# Side-chain swaps in a minibinder against a caspase-1-like protein from Osmeridae

A tyrosine set among acidic side chains marks the site on the target, a caspase-1-like protein from Osmeridae (the sequence may represent a single domain). The binder is a 94-residue helical miniprotein. All structures here are computed, and every statement about binding rests on a prediction of the interface, not on a measurement.

Target sequence: MAASELKGVRTQFVERVSKAVMDQLLDYLEDERVLITAEVEEIKEEHRQRAEKARHIIDAVLRKGDAACDKFLTSFQTIDGTLYNELQLRPRPV

Starting binder: SKLRLLILAAKYYQRLRELRRKGRRFSEREERLIERLRRYYRRYHAYLYYYNYRRIQGEPVTEEEAYEYAKRKISGADDEDLLRAVREAEEILN

Computed backbone of the complex, before any changes:
């Protein structure tokens, strides 16, 4: 469910997400233990271009299964609710 | 304002986490500060979650409502501790 939803917006996420939002997502996902420190370091240091970084974040989350994707979508709504809504993702209740 | 202090605390937490990732070692006192800041980081995200969810639903929401929600959701130290934590973080980061 969450994984299919996330996969459905992959292209738009990559095209539209800002570097600032990605930095916030990475820190939040690490704090929530969706990504480990080594993964966050790799993405920050190895993928400096915005779109490439976005691809690596979303693909890393997709590989981790539906629960990780659900946490990602909650984080995404929290951090950039405007873009989240524009991608027509299902609102996640408080 | 109190919201501005909360935002600063969250940003300082993120910066301190980044320094740790890059090898900065912190004293025991500094580590306790980082734990205090984590609470404010989590509170700020509770603030954002509530604020953005209400906006996605097309419901009016004020910053004050979202701030009060966040305080209830992530309870703990008062606004005086928030100010002190921000000041202590600035001493480390300057």
């Amino acid at each position: 469910m969450a994984a299919s939803e996330l996969k459905g917006v992959r292209t738009q996420f990559v095209e539209r997400v800002s570097k600032a939002v990605m930095d916030q997502l990475l820190d939040y996902l690490e704090d929530e233990r969706v990504l480990i420190t080594a993964e966050v370091e790799e993405i920050k240091e190895e993928h400096r271009q915005r779109a490439e970084k976005a691809r690596h974040i979303i693909d890393a989350v997709l590989r981790k299964g539906d629960a990780a994707c659900d946490k990602f979508l909650t984080s995404f709504q929290t951090i950039d609710g405007t873009l989240y809504n524009e991608l027509q993702l299902r609102p996640r209740p408080v | 304002s109190k919201l501005r202090l909360l935002i600063l605390a969250a940003k300082y937490y993120q910066r301190l986490r980044e320094l740790r990732r890059k090898g900065r070692r912190f004293s025991e006192r500094e580590e306790r500060l980082i734990e205090r800041l984590r609470r404010y980081y989590r509170r700020y995200h509770a603030y954002l979650y509530y604020y953005n969810y209400r906006r996605i639903q097309g419901e009016p929401v004020t910053e004050e409502e979202a701030y009060e929600y966040a305080k209830r959701k992530i309870s703990g130290a008062d606004d005086e501790d928030l100010l002190r934590a921000v000041r202590e973080a600035e001493e480390i980061l300057n």

That tyrosine, target Y28, shares a helix with D27, E30, D31 and E32. The site continues across a helical stretch containing T74, Q77 and T78 to the target's tail, P91 to V94. Binder helix 1 faces the acidic patch, while helix 2 runs from that patch to the tail. Each variant is built on, and compared with, the best design so far.

## Helix 4 and the far end of helix 2

The first variant, I92V, shortens a residue in binder helix 4 that has no persistent contact with the target. It ranks about level with the starting design, which is retained. Valine makes no lasting contact either, so the interface probably takes little notice of the missing carbon.

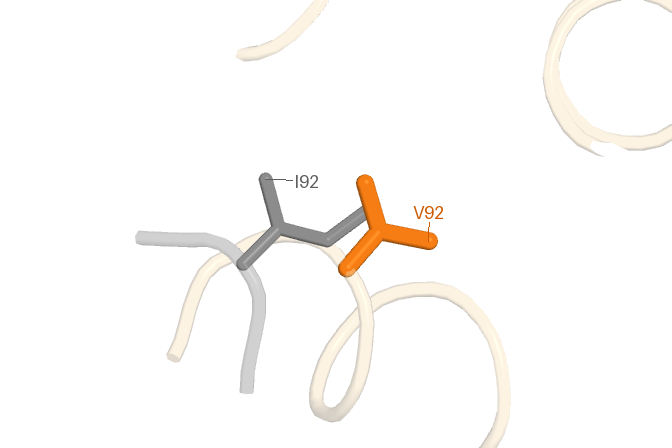
Binder swap I92V, with no target residue near enough to draw; close-ups show the old side chain in gray, the new one in orange and target residues in blue. Throughout, dashed lines are the polar contacts of just the one model drawn; a bond that most other predictions lack is treated as absent in the text.

Q57M replaces a glutamine in binder helix 2 that only grazes target P91. Predicted binding is much stronger, and this becomes the best design so far. Methionine now rests against P91. Its flexible, nonpolar side chain likely suits the hydrocarbon ring of proline better than a polar amide does.

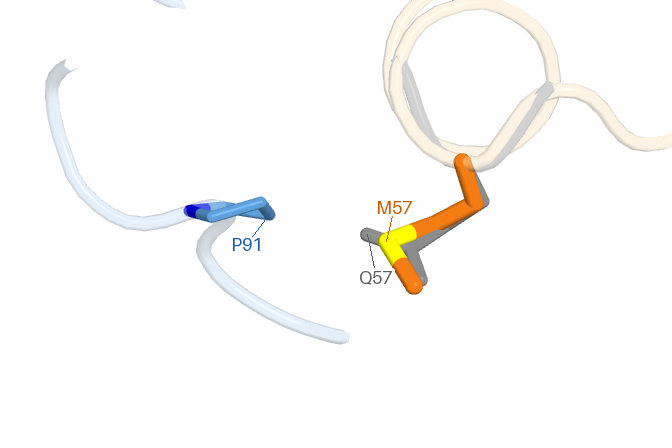
Binder swap Q57M beside target P91.

A85V enlarges a helix 4 alanine that makes no regular contact with the target. The ranking is essentially unchanged, and the swap is not kept. V85 also stays clear of the target. Elsewhere, binder R42 gains a salt bridge to target E32 and binder E18 approaches the like-charged target E45, with no evident net effect.

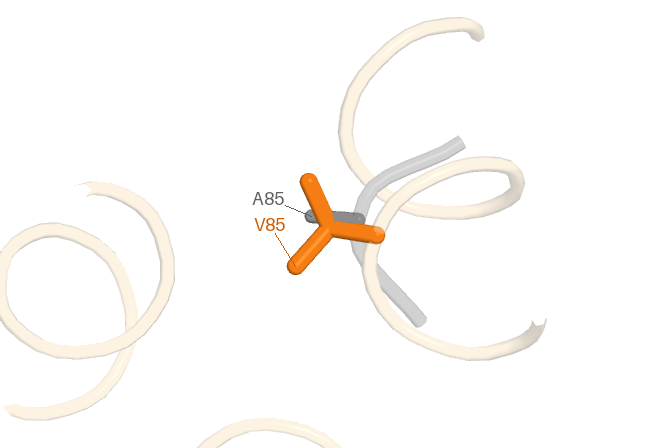
Binder swap A85V, with no target residue within drawing range.

## Helix 2, from the target's tyrosine to its tail

Y41F and D79E are introduced together. Binder Y41, in helix 2, hydrogen-bonds to the backbone of target Y28 and lies against Y28 and D31, whereas D79, in helix 4, has no stable contact. The variant is far less likely to bind, by the model, and is dropped. No reliable arrangement of the complex emerges. Loss of the tyrosine hydroxyl is a plausible cause, but a contribution from D79E cannot be excluded.

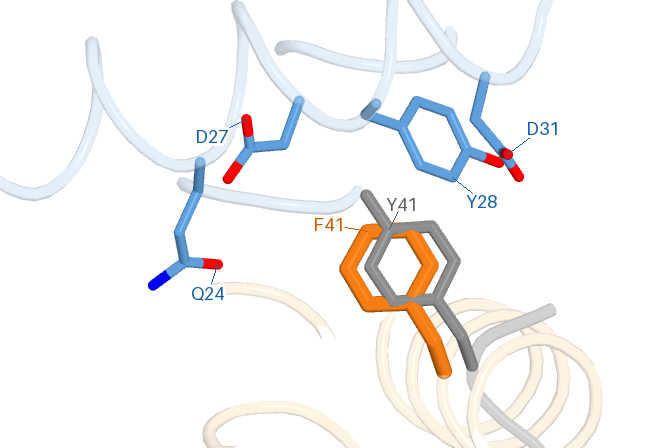
Binder swap Y41F near target Q24, D27, Y28 and D31.

The same Y41F swap is next paired with L83V, at another helix 4 position away from the interface. This variant scores below the best design so far. F41 nestles against target D27, Y28 and D31, but the hydrogen bond to the Y28 backbone is gone. V83 remains out of contact, and binder R17 and H45 pick up the target's D27 backbone and I79, respectively. Extra packing apparently does not make up for the hydroxyl, although neither swap is tested alone.

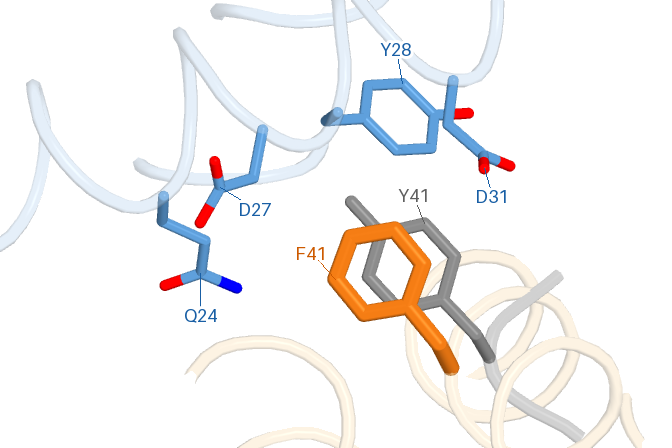
Binder swap Y41F with target Y28 and its neighbors Q24, D27 and D31.

I56V trims a helix 2 isoleucine that sits against target Q77, N85 and P91. The swap is predicted to destabilize the complex severely and is discarded. The model no longer places the binder with confidence. Since valine is just one carbon smaller, the full reach of isoleucine seems necessary to fill the space between the target's helices and its tail.

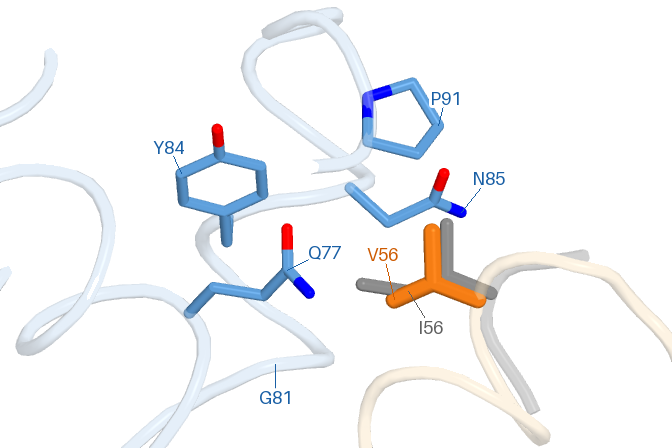
Binder swap I56V among target Q77, G81, Y84, N85 and P91.

## Helix 4 and the middle of helix 2

I92V, at the non-contacting helix 4 position, is now tried in the design carrying M57. Predicted binding is about the same, so isoleucine stays. V92 has no steady partner on the target, and although binder R38 stops packing against target D31, that shift has no clear consequence.

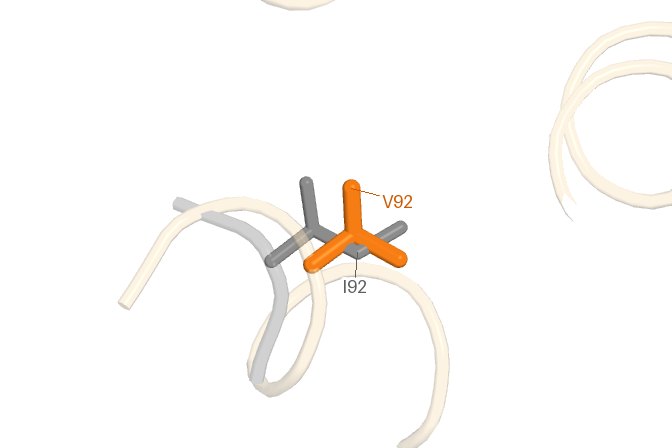
Binder swap I92V, with no target residue close enough to appear.

Another variant combines Y41F, at the contact with target Y28, with Y49N. Binder Y49, in helix 2, touches target T74 and V94 and hydrogen-bonds to the backbone of R92 and P93. The pair ranks lower and is set aside. F41 keeps its packing on Y28 and D31 without the hydrogen bond. N49 gives up the tail backbone, instead bonding to T78 and touching T78 and V94. Either change could account for the decline.

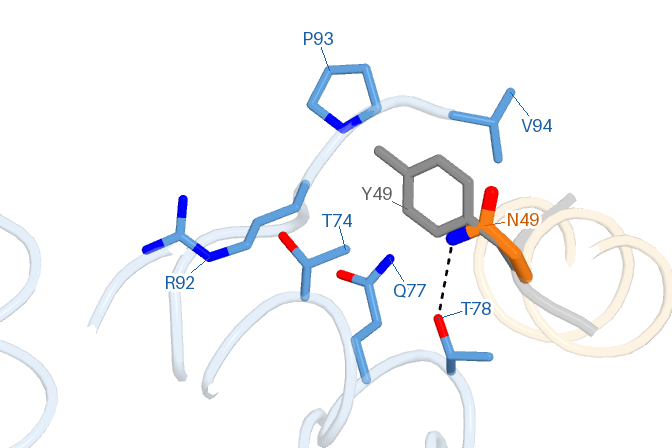
Binder swap Y49N between target T74, Q77 and T78 and tail residues R92 to V94.

Y49N, which removes the ring spanning target T74 and the tail, is then combined with R20K, at a helix 1 position with no sustained contact. Predicted binding is stronger, and both swaps are carried forward. N49 hydrogen-bonds to target Q77 and T78, while K20 stays off the target. Binder R38 and N52 gain bonds to the backbone of target D31 and Q77, respectively, and binder Y69 meets V94. A small amide plausibly suits this polar surface, though R20K may contribute. The result also points to Y41F as the likelier liability in the preceding variant.

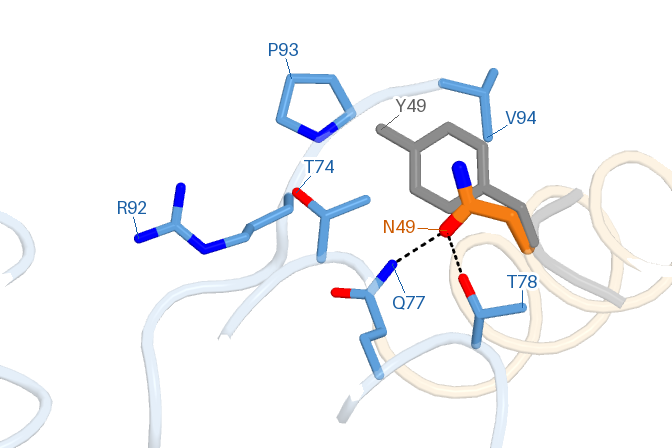
Binder swap Y49N with target Q77, T78 and the nearby T74, R92, P93 and V94.

## Helices 1 and 2 along the acidic patch and the threonines

R17M and N49M put methionine at two polar contacts: the salt bridge from binder R17, in helix 1, to target E30, and the hydrogen bonds from N49 to target Q77 and T78. The model finds this variant less likely to bind, and it is not retained. M17 has no lasting contact, while M49 lies along T74, Q77, R92 and V94. Nonpolar packing seems a poor exchange for the polar interactions, but the cost cannot be divided between the swaps.

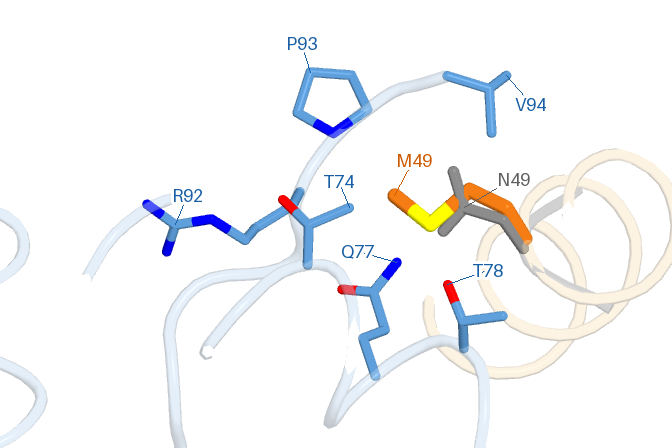
Binder swap N49M facing target T74, Q77, T78 and R92 to V94.

R42Q and L48V both alter helix 2, where R42 forms a salt bridge with target E32 and L48 leans on target T78. The variant scores far below the best design so far, and the prediction settles on no dependable binding position. Glutamine removes a charge, while valine is shorter than leucine and less favorable in a helix. Either or both could be responsible.

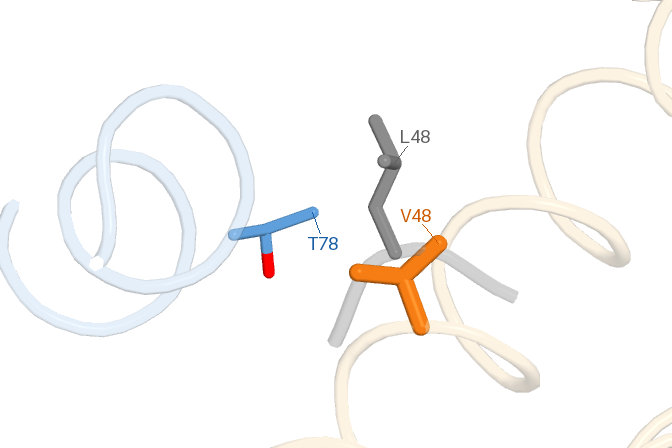
Binder swap L48V next to target T78.

E18R and R38S change two charged binder residues. E18, in helix 1, pairs with target K44 but lies near the like-charged D27. R38, in helix 2, engages target D31 through a salt bridge, packing and a backbone hydrogen bond. Predicted binding is much weaker, and neither swap is kept. With the complex too uncertain to read, one can only infer that R18 might repel K44 and that serine is too short, and lacks the charge, to hold D31 as arginine does.

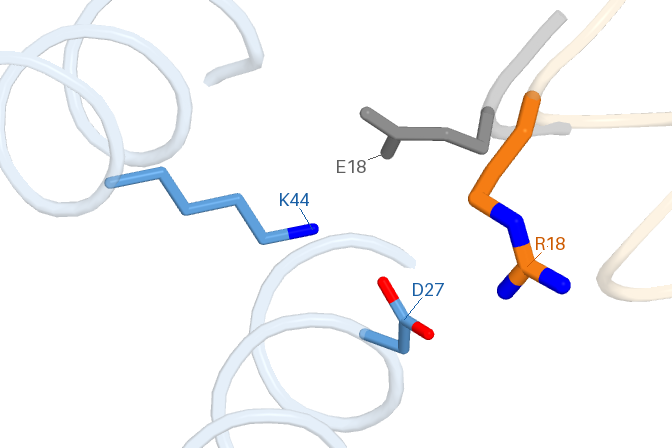
Binder swap E18R near target D27 and K44.

## Helices 2 and 3 opposite the threonines and the tail

N52H accompanies Y69I. Binder N52, in helix 2, hydrogen-bonds to the backbone of target Q77 and T78 and covers G81, while Y69, in helix 3, touches target V94. The variant ranks lower and is left behind. H52 reproduces the asparagine's contacts, but I69 loses hold of V94. That loss is the visible difference, although the bulkier histidine may carry a cost of its own.

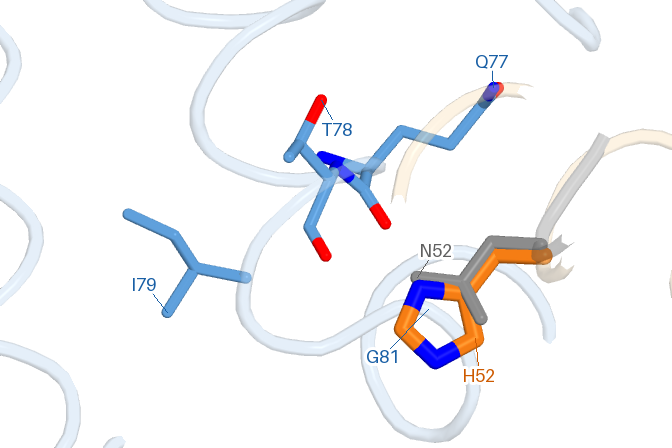
Binder swap N52H against target Q77, T78, I79 and G81.

H45R and N49R place two arginines in helix 2. Binder H45 lies against target Y28 and T78, and N49 bonds to Q77 and T78. Together the swaps are predicted to stabilize the complex, giving a new best design so far. R45 keeps contact with Y28 and forms salt bridges to target D31 and E32. R49 stretches over T74, T78 and V94 to hydrogen-bond with the P93 backbone. Binder I56 gains target G81, while some contacts lapse, including the bond from binder Y13 to D31. Arginine's long stem and charged tip probably suit both locations, but the gain belongs to the pair.

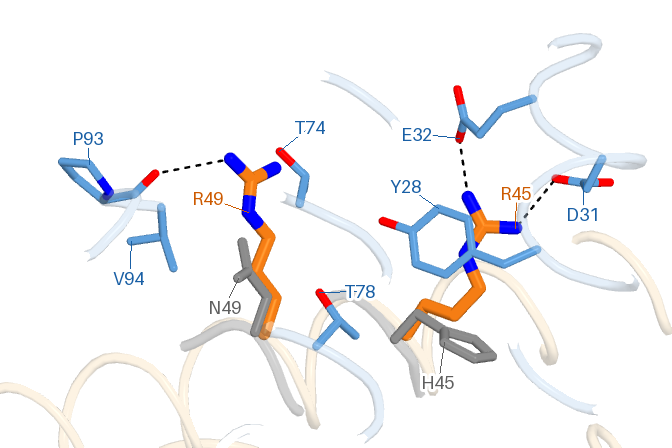
Binder swaps H45R and N49R with target Y28, D31, E32, T74, T78, P93 and V94.

## Helix 2 between D31 and the tail

R38K and R49K exchange arginine for lysine, preserving charge. Binder R38 forms a salt bridge with target D31 near the like-charged R33, and R49 spans the threonines and the tail. The variant ranks far lower and is rejected. K38 has no persistent contact, and K49 retains only V94. Binder Y41 also loses its hold on target Y28 and D31, although binder R17 gains a salt bridge to D31. Charge alone appears insufficient: at one or both positions, arginine's reach and broad hydrogen-bonding group likely matter.

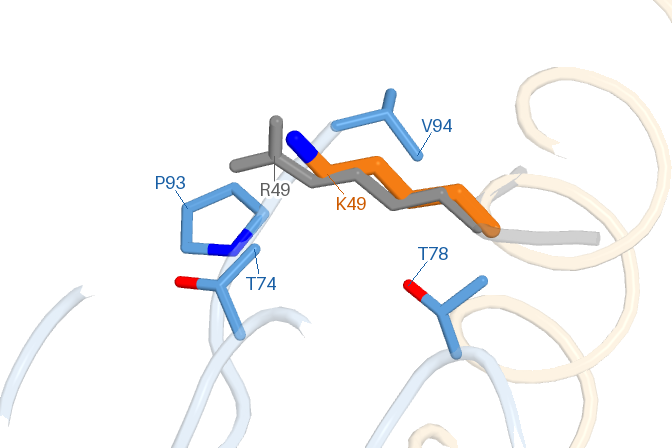
Binder swap R49K near target T74, T78, P93 and V94.

R49V and Y53V shorten two residues facing the tail. Binder R49 reaches the backbone of target P93, and Y53 lies along P91, R92, P93 and V94. By the model, binding becomes far less likely, so both originals stay. No trustworthy pose is obtained. Two valines would presumably leave much of the tail uncovered, and neither can offer a side-chain hydrogen bond.

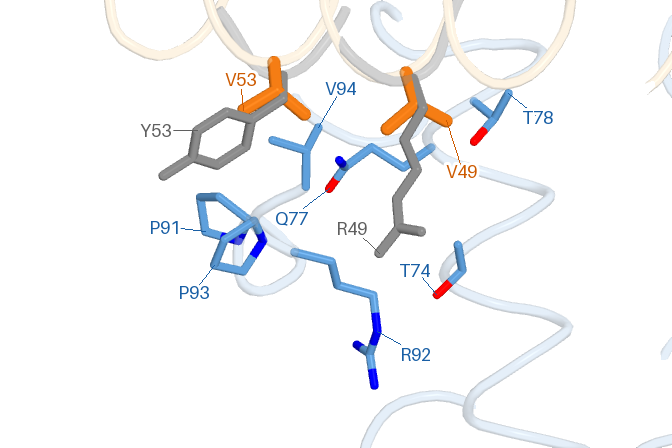
Binder swaps R49V and Y53V, laid onto the earlier design's pose, with target T74, Q77, T78 and P91 to V94.

Y53R alone replaces the ring that covers target P91 to V94. It scores below the best design so far and is not adopted. R53 hydrogen-bonds to the R92 backbone and still touches P93 and V94, but it loses P91, and binder N52 slips off target G81. A broad aromatic face probably fits this proline-rich tail better than a narrow, flexible side chain.

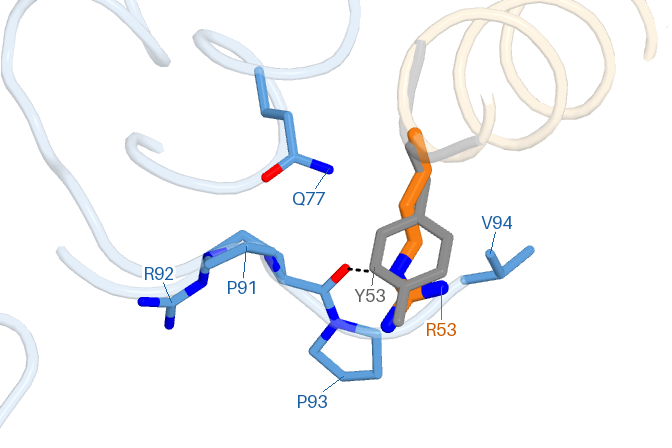
Binder swap Y53R alongside target Q77 and P91 to V94.

Y41F is combined with L48W. Here binder Y41 bonds to the backbone of target Y28 and touches D31, while L48 rests on T78. Predicted binding is weaker, and the pair is dropped. F41 packs against D27, Y28 and D31 without the hydrogen bond. W48 finds no partner beyond T78 despite its bulk, and binder I56 loses target G81. Every variant containing Y41F ranks lower, which implicates the hydroxyl even though the swap is never isolated.

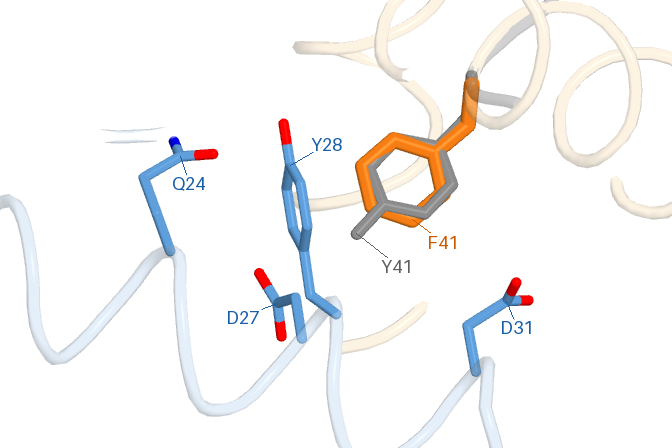
Binder swap Y41F opposite target Q24, D27, Y28 and D31.

R38D reverses the charge of the binder residue that pairs with target D31 and sits near R33. The swap is predicted to destabilize the complex greatly, and arginine is retained. D38 makes no stable contact, even with the positive R33. Binder R42 loses its salt bridge to D31 and Y41 its bond to the Y28 backbone, though binder R17 gains a bridge to D31. Together with the serine and lysine variants, this single swap suggests that D31 is best served by arginine here.

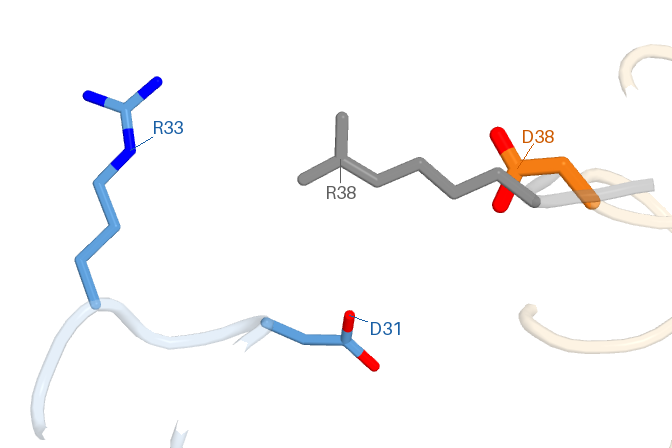
Binder swap R38D near target D31 and R33.

## The whole interface

The best design overall is the variant that introduces R45 and R49. Relative to the start it carries R20K, H45R, Y49R and Q57M. It ranks far higher than the starting design, and its interface is predicted with confidence.

Final binder: SKLRLLILAAKYYQRLRELKRKGRRFSEREERLIERLRRYYRRYRAYLRYYNYRRIMGEPVTEEEAYEYAKRKISGADDEDLLRAVREAEEILN

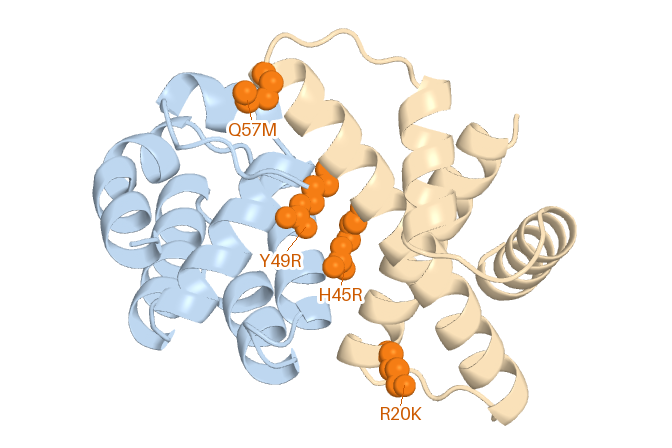
The whole final complex, with the target in pale blue, the binder in pale orange and side chains that differ from the start as orange spheres.

At the target's acidic patch, the predictions favor arginines: binder R17 and R21 toward E30 and D27, R38 and R42 toward D31, and R45 toward D31 and E32. The evidence is most direct for R38. Binder E18 supplies the opposite charge for target K44, and position 41 favors tyrosine, whose hydroxyl can reach the Y28 backbone.

Around target T78 and G81, the model prefers leucine at binder position 48 and asparagine at 52, although both are varied only in pairs. Position 49 does best in designs where it can hydrogen-bond, through asparagine to Q77 and T78 or through arginine to the tail. The tail itself favors broad or nonpolar cover from binder Y53, I56, M57 and probably Y69.

The predictions argue against removing or reversing the charge at binder position 38, treating lysine as equivalent to arginine at the interface, deleting the Y41 hydroxyl, or shortening the side chains that face the tail. Conservative swaps at positions 85 and 92 in helix 4 make little predicted difference.